Reading the interface between a minibinder and a tail assembly chaperone

A tryptophan on one of the target's helices is the landmark of this site, lying near a strand that carries another tryptophan and a proline. The target is a tail assembly chaperone from Phyllobacteriaceae, and its partner is a 69-residue minibinder.

Target sequence: MTIKLGSLAADLTKEREGEWIEPKEWPGLNPDKPLDMMPLPGVSFHVRSTNYPPYVTARQTALEDMKKDYPDDKVPPEVAARIEGQLAVEHLLLGWKGFDIEYSAQAVKTILAAEEHRVLRTMIYWCAGRVGKRQVEFVSDATKNSEAPSAGK

Starting binder sequence: MRRRRRRRKEFLRRLVRFFADADLPELRSFFRFFDYPGPDFRREFIREYAKAFGAPRAEALEEALRKLP

Computed backbone of the complex, before any changes:
């Protein structure tokens, strides 16, 4: 069994232009069943990767600025929400499906900076961390005995 | 019955895998707002996380979560 080396490579086009990612489920959304993953049918995000260089640079600058403004690391929740939201709007989020509010660049600027949309922000960053992953590919050769004892069925 | 304890451990393992590619800020954000009572859940998650990804990575996570309420 031989792996195609290129199948391990990051997909830089998807990282920079974005990819539609479906989270499919999310933990803890049902307060009556906190140990359940709730299915999210129809929910998807068009996002760039958290490895996207302009995002990486902007995040680093924002962290340095927050350290200057809050050297004890006690960042107010509303400030953290604004910074995390602005970074996502500017560098990561390109679209969404599955919500009662249609995606627009104007709407998401307000929504993603709002303190109360912490779950939505976390979902977006989770999806952005999954962008550009390739399926591992193998050299397509018929191994003579690759099947179990069923002899090549 | 012991069904709840077994289900809790299974959920923790599933959650650890669900966040396998998450960086520390993403995990910190999740645990800041995850509405599940008790500090035991975080400690149990870190234990399962260490089994999945090794002690050094789990120690970094534990440090990142220490400042949370």
């Amino acid at each position: 069994m031989t792996i195609k080396l290129g199948s391990l490579a990051a997909d830089l086009t998807k990282e920079r232009e974005g990819e539609w990612i479906e989270p499919k489920e999310w933990p803890g959304l049902n307060p009556d069943k906190p140990l359940d993953m709730m299915p999210l049918p129809g929910v998807s995000f068009h996002v760039r990767s958290t490895n996207y260089p302009p995002y990486v640079t902007a995040r680093q600058t924002a962290l340095e600025d927050m350290k200057k403004d809050y050297p004890d690391d006690k960042v107010p929740p509303e400030v953290a929400a604004r910074i995390e939201g602005q970074l996502a709007v500017e560098h990561l989020l390109l679209g969404w499906k599955g919500f009662d509010i249609e995606y627009s660049a104007q709407a998401v600027k307000t929504i993603l900076a709002a303190e109360e949309h912490r779950v939505l922000r976390t979902m977006i960053y989770w999806c952005a961390g999954r962008v550009g992953k390739r399926q591992v590919e193998f050299v397509s050769d018929a191994t003579k005995n690759s099947e179990a004892p069923s002899a090549g069925k | 019955m012991r069904r709840r304890r077994r289900r809790r451990k299974e959920f923790l393992r599933r959650l650890v895998r669900f966040f396998a590619d998450a960086d520390l800020p993403e995990l910190r954000s999740f645990f800041r707002f995850f509405d599940y009572p008790g500090p035991d859940f975080r400690r149990e998650f870190i234990r399962e996380y260490a089994k999945a990804f090794g002690a050094p990575r789990a120690e970094a996570l534990e440090e990142a979560l220490r400042k949370l309420p």

That landmark is target Trp126. The binder's first helix meets it along with target Glu25, Trp26, Pro27 and Met37, while its second helix reaches target Arg118, Thr122 and Tyr125. All structures here are predicted, and every binding outcome is computed from them, not measured. Each round alters the reference, meaning the best design so far.

Round 1. Changing binder phenylalanine 18 to tyrosine has a strongly unfavorable predicted effect on binding. Phe18, in the first helix, nestles among target Glu25, Trp26, Pro27, Met37 and Trp126. With tyrosine, the binder cannot be placed reliably, which suggests there is little room for an added hydroxyl.

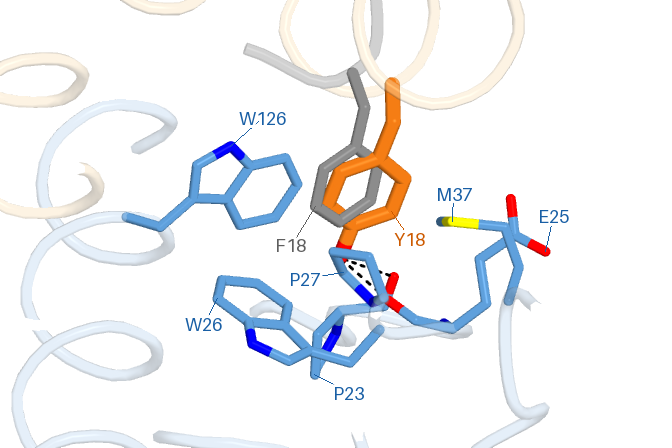
Phenylalanine 18 to tyrosine, with the old side chain gray, the new one orange, and target residues including Trp26, Pro27 and Trp126 blue. Each close-up shows one of several predicted models, with close polar atoms joined by dashes; some don't hold up in repeat predictions, and the text doesn't count them.

Round 2. Following the substitutions phenylalanine 33 to aspartate and lysine 67 to arginine, the complex shows improved predicted binding. Binder Asp33, in the second helix, stays against target Arg118 and adds a hydrogen bond to target Thr122. Binder Arg67, in a loop, keeps the salt bridge to target Asp73 and adds packing, while binder Arg32 now pairs with target Glu84. Neither substitution can be credited alone, and both enter the reference.

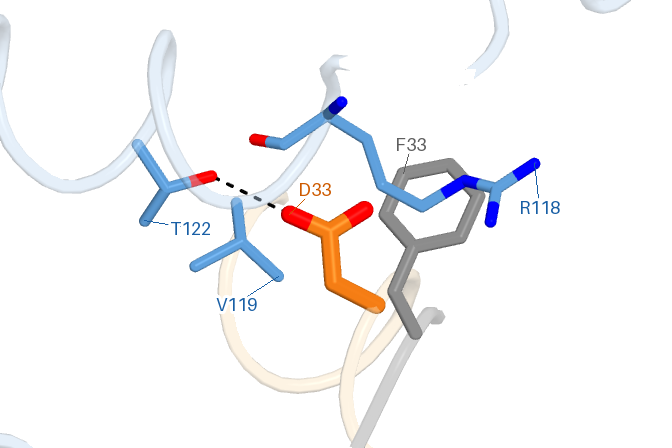
Phenylalanine 33 to aspartate, beside target Arg118, Val119 and Thr122.

Round 3. When phenylalanine 30 to tryptophan is introduced, the modelled complex is about as tight as before. This second-helix position trades target Pro27 for Thr122, and binder Asp33 loses its hydrogen bond. Gains and losses may cancel, and the reference stands.

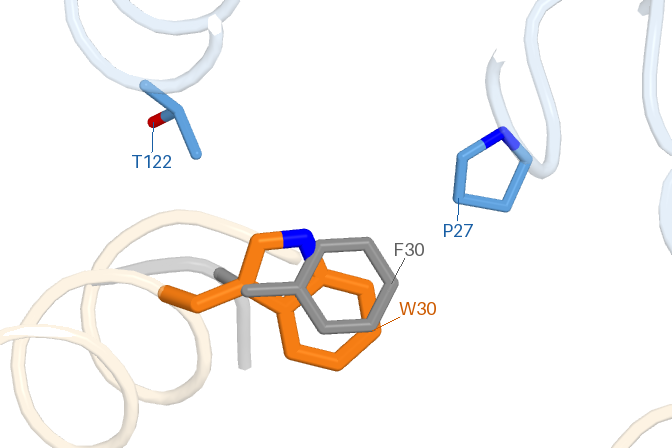
Phenylalanine 30 to tryptophan, with target Pro27 and Thr122.

Round 4. With leucine 15 changed to glutamine, the binder is predicted to fall far short of the reference. Leu15, in the first helix, rests on target Pro27, and the variant finds no dependable docking position. A polar amide probably suits that nonpolar ring poorly.

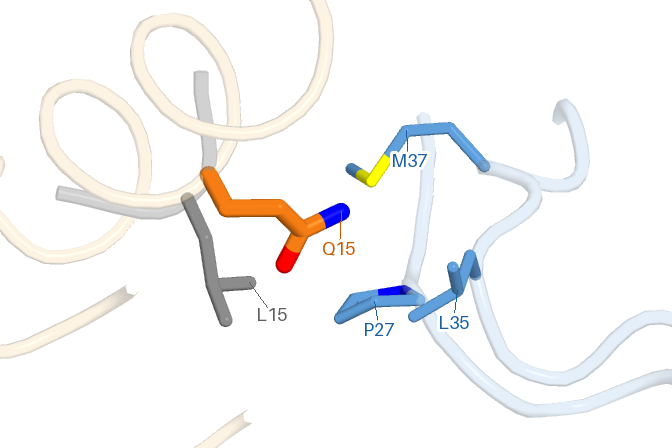
Leucine 15 to glutamine, near target Pro27, Leu35 and Met37.

Round 5. Against the reference, phenylalanine 18 to tryptophan with arginine 32 to tyrosine is expected to lose heavily on binding. One enlarges a closely surrounded ring, and the other removes the charge paired with target Glu84. No trustworthy complex emerges, so this round cannot apportion the damage.

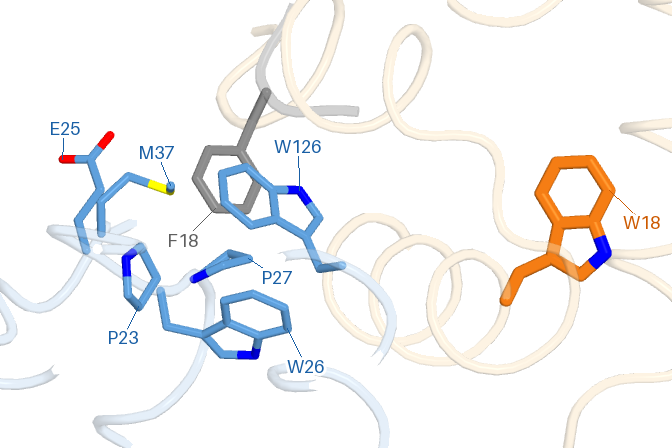
Phenylalanine 18 to tryptophan, overlaid on the earlier design's pose among target Trp26, Pro27 and Trp126.

Round 6. The computed effect of arginine 8 to histidine with phenylalanine 19 to tyrosine is unfavorable. Both first-helix positions keep their partners: residue 8 grazes target Leu35 and residue 19 lies against target Trp126. The losses occur elsewhere, including binder Phe30 leaving target Pro27 and binder Tyr36 leaving target Pro34, and cannot be assigned to either substitution.

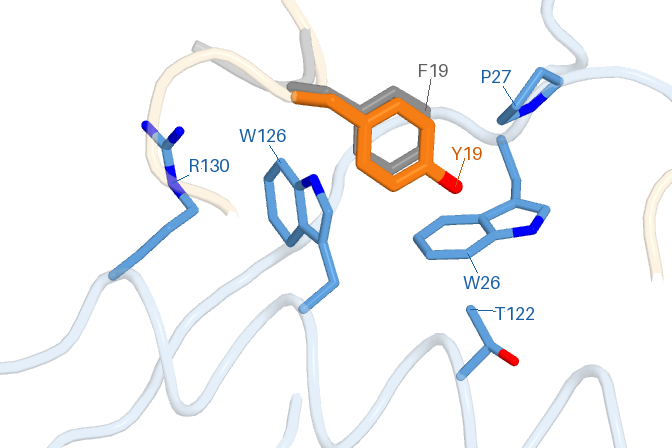
Phenylalanine 19 to tyrosine, with target Trp26, Pro27 and Trp126.

Round 7. Following phenylalanine 18 to valine, predicted binding is severely impaired, and the binder's placement becomes uncertain. A short, branched side chain probably cannot span from target Met37 to Trp126 as the ring does, so shrinking this residue has its own cost.

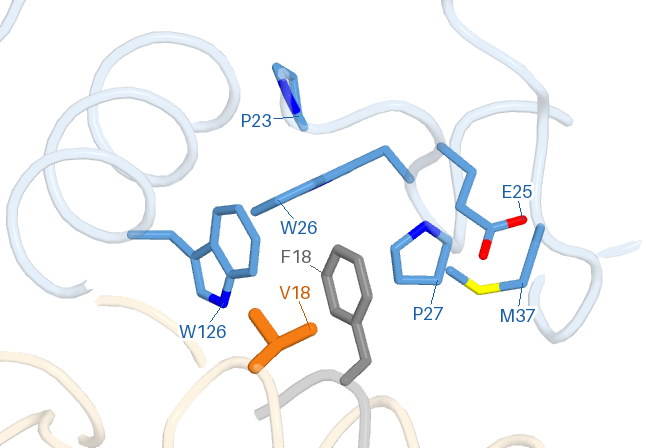
Phenylalanine 18 to valine, among target Glu25, Met37 and Trp126.

Round 8. When phenylalanine 19 to glutamine is introduced, the modelled complex is weaker. Packing against target Trp126 dwindles to a glancing contact with it and target Arg130, and binder Tyr36 again leaves target Pro34. The broad aromatic surface appears useful here.

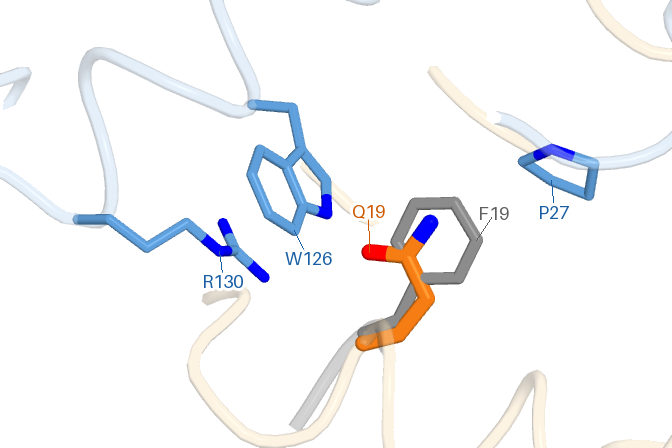
Phenylalanine 19 to glutamine, beside target Pro27, Trp126 and Arg130.

Round 9. With arginine 14 changed to tyrosine, the binder is predicted to perform like the reference, which is retained. At this first-helix position, a hydrogen bond and packing replace the salt bridge to target Glu25, while contact with target Met37 persists. A neutral donor can apparently stand in for the charge.

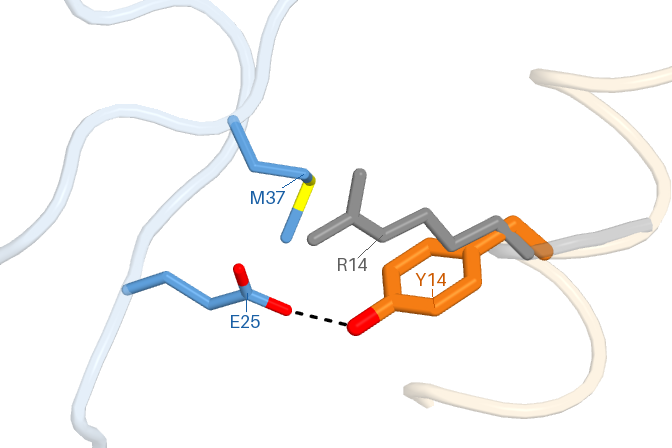
Arginine 14 to tyrosine, with target Glu25 and Met37.

Round 10. Against the reference, glutamate 26 to tryptophan likely wins on predicted binding. The glutamate, in the second helix, touches target Trp126 and pairs with target Arg130. The tryptophan instead settles against target Trp26, Thr122, Tyr125 and Trp126 and hydrogen bonds to the Thr122 backbone. Its large ring and polar NH plausibly outweigh the lost salt bridge, although binder Phe34 also shifts onto that target helix. The substitution is carried forward.

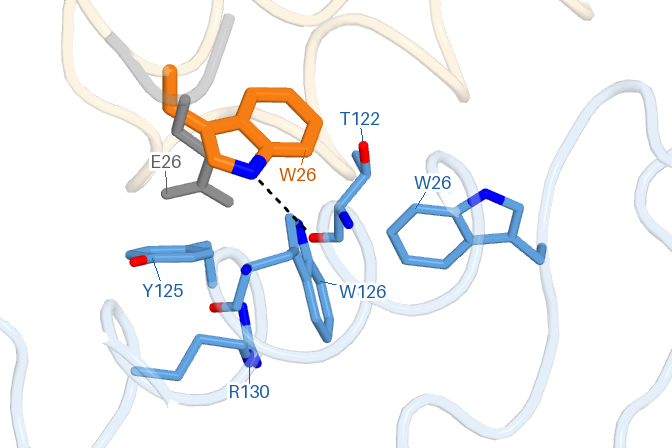
Glutamate 26 to tryptophan, among target Trp26, Thr122, Tyr125 and Trp126.

Round 11. Phenylalanine 18 to tryptophan, now alone, has a strongly unfavorable computed effect. The fit between target Met37 and Trp126 gives way to an unresolved arrangement, presumably through crowding. This substitution could therefore account for round 5 by itself.

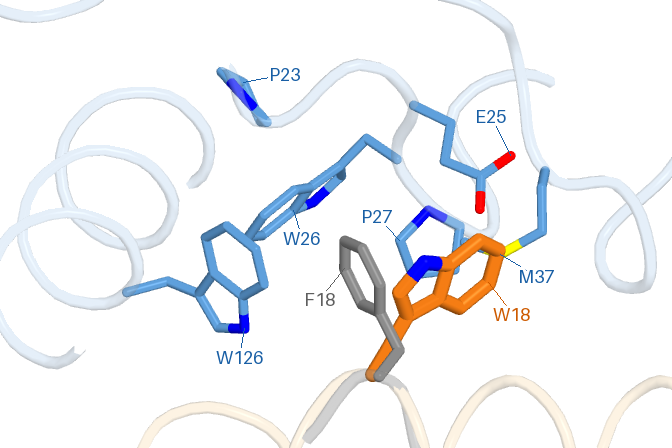
Phenylalanine 18 to tryptophan, superimposed on the earlier design's pose beside target Glu25, Met37 and Trp126.

Round 12. Following arginine 14 to lysine and tryptophan 26 to glutamate, the complex shows impaired predicted binding. Binder Lys14 preserves the contacts with target Glu25 and Met37, whereas binder Glu26 keeps only target Trp126. Undoing round 10 is the likely cause, though lysine's own effect remains untested.

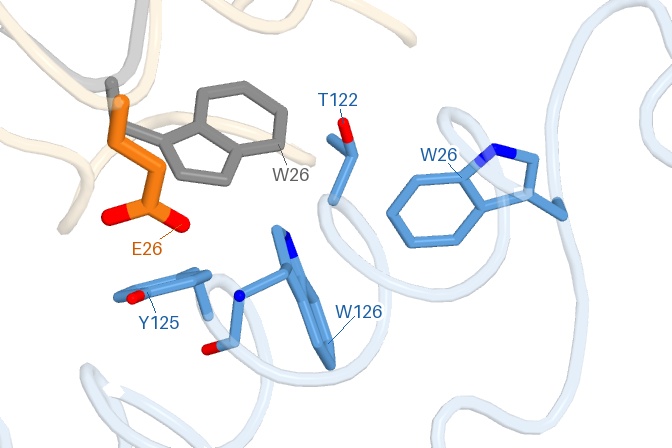
Binder tryptophan 26 to glutamate, with target Trp26, Thr122, Tyr125 and Trp126.

Round 13. When arginine 14 to aspartate is introduced, the complex is predicted to be far weaker, with no reliable geometry. Unlike arginine, lysine or tyrosine, aspartate is short and negative, so it probably repels target Glu25 and falls short of target Met37.

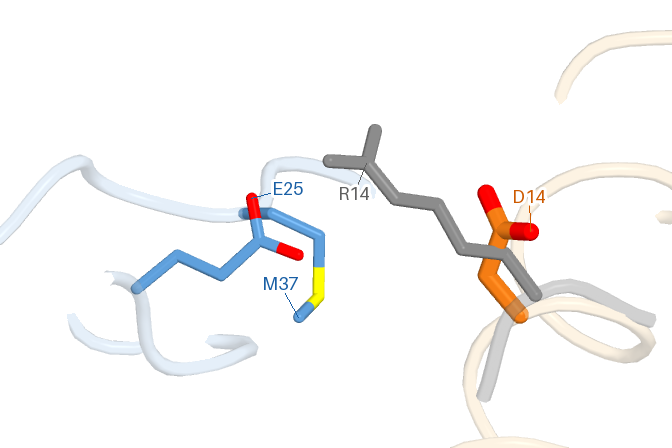
Arginine 14 to aspartate, overlaid on the earlier design's pose near target Glu25 and Met37.

Round 14. With methionine 1 changed to serine and phenylalanine 18 to histidine, the binder is predicted to outperform the reference, and both are kept. Binder His18 still lies against target Glu25, Met37 and Trp126 and gains a hydrogen bond to the Glu25 backbone. It gives up target Trp26 and Pro27, which binder Phe19 now reaches. Binder residue 1 has no lasting contact in either form, so the compact polar ring is a plausible explanation, but it is not tested alone.

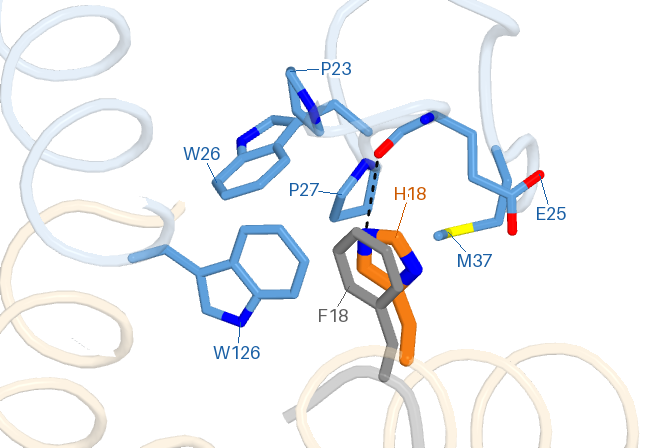
Phenylalanine 18 to histidine, among target Glu25, Met37 and Trp126.

Round 15. Against the reference, arginine 7 to glutamate with proline 25 to tyrosine is expected to lose badly on binding. Binder residue 7, in the first helix, only brushes target Leu35 either way. In the second helix, Tyr25 exchanges proline's faint contact with target Arg59 for packing against target Leu63. Binder Arg14 loses its salt bridge and binder Leu15 leaves target Met37, hinting that the binder shifts.

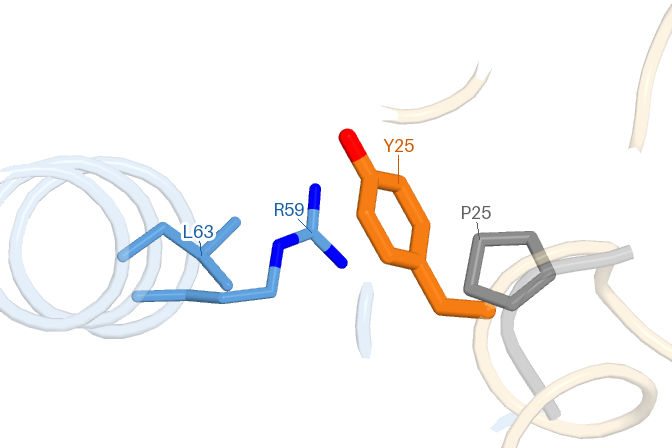
Proline 25 to tyrosine, with target Arg59 and Leu63.

Round 16. The predicted effect of alanine 22 to threonine with serine 29 to valine is strongly unfavorable. Binder Thr22, in a loop, gains a hydrogen bond to target Trp126, while second-helix Val29 merely skims the target. However, binder Trp26 loses its hydrogen bond and its contact with target Trp26, and binder Asp21 parts from target Lys133. Either branched side chain might be displacing its neighbors.

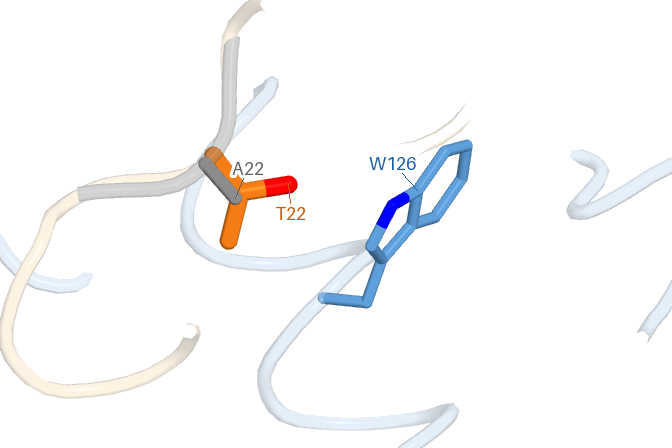
Alanine 22 to threonine, beside target Trp126.

Round 17. Following arginine 7 to glutamate and isoleucine 46 to leucine, predicted binding is essentially unchanged, and neither is kept. Binder residue 7 still grazes target Leu35, and third-helix residue 46 has no lasting target contact. New hydrogen bonds to target Pro23 and Thr50 may offset lost salt bridges to target Glu84 and Asp73. This points toward binder Tyr25 as the problem in round 15, without proving it.

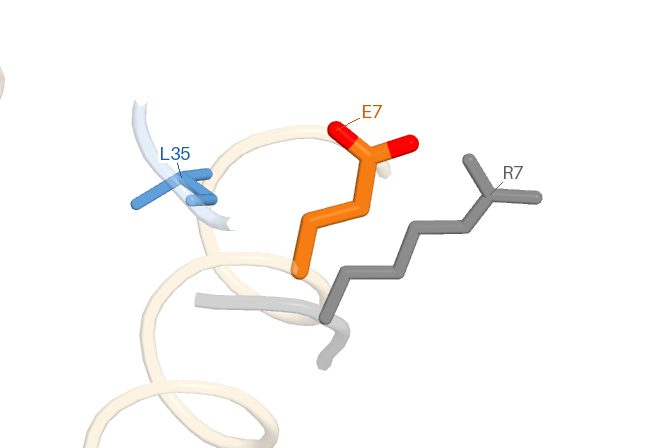
Arginine 7 to glutamate, near target Leu35.

Round 18. When proline 25 to phenylalanine and tryptophan 26 to glutamine are introduced, the modelled complex is much weaker. Binder Phe25 finds no stable partner, and Gln26 replaces the tryptophan's broad packing with a hydrogen bond to the backbone of target Tyr125. Binder His18 also loses its hydrogen bond to target Glu25. Lost aromatic surface and lost proline rigidity could both contribute.

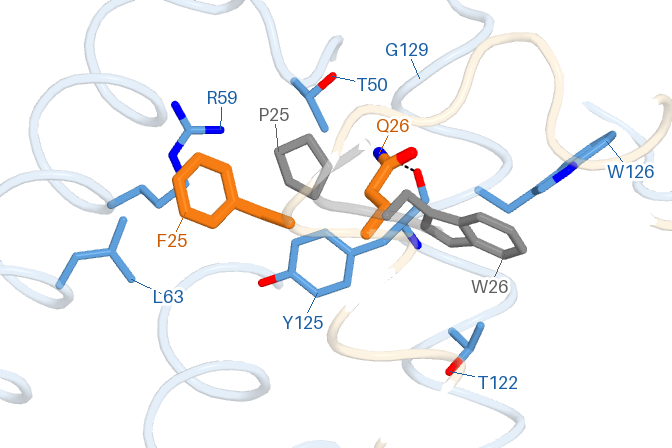
Tryptophan 26 to glutamine and proline 25 to phenylalanine, with target Arg59, Thr122, Tyr125 and Trp126.

The best design is the one from round 14, carrying Ser1, His18, Trp26, Asp33 and Arg67. Its interface is confidently modelled, and its predicted binding is far better than that of the starting design.

Final binder sequence: SRRRRRRRKEFLRRLVRHFADADLPWLRSFFRDFDYPGPDFRREFIREYAKAFGAPRAEALEEALRRLP

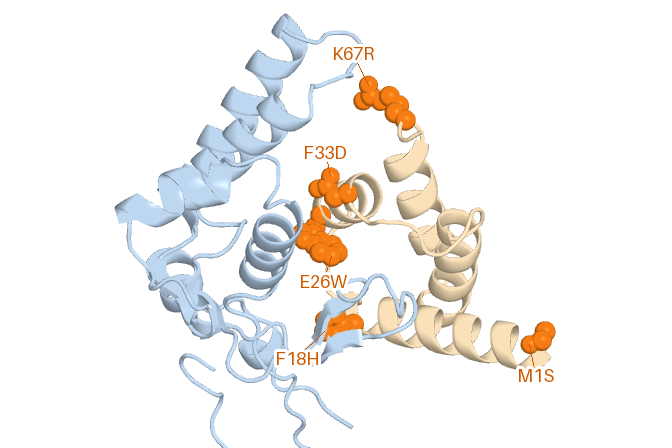
The final complex, with the target pale blue, the binder pale orange, and side chains that differ from the start as orange spheres.

The predictions favor a binder that closely covers target Trp26, Pro27, Met37 and Trp126. On the binder, that means nonpolar leucine at 15, phenylalanine at 19, tryptophan at 26, and a flat ring no larger than phenylalanine at 18, where histidine also offers a hydrogen bond. Position 14 suits a long hydrogen-bond donor facing target Glu25. Around this core, binder Asp21, Arg32 and Arg67 meet opposite charges, though their separate value is untested. The predictions discourage tyrosine, tryptophan or valine at 18, glutamine at 15 or 19, and aspartate at 14. Less certainly, because the evidence comes from paired substitutions, they also argue against aromatic rings at 25 and branched side chains at 22 and 29.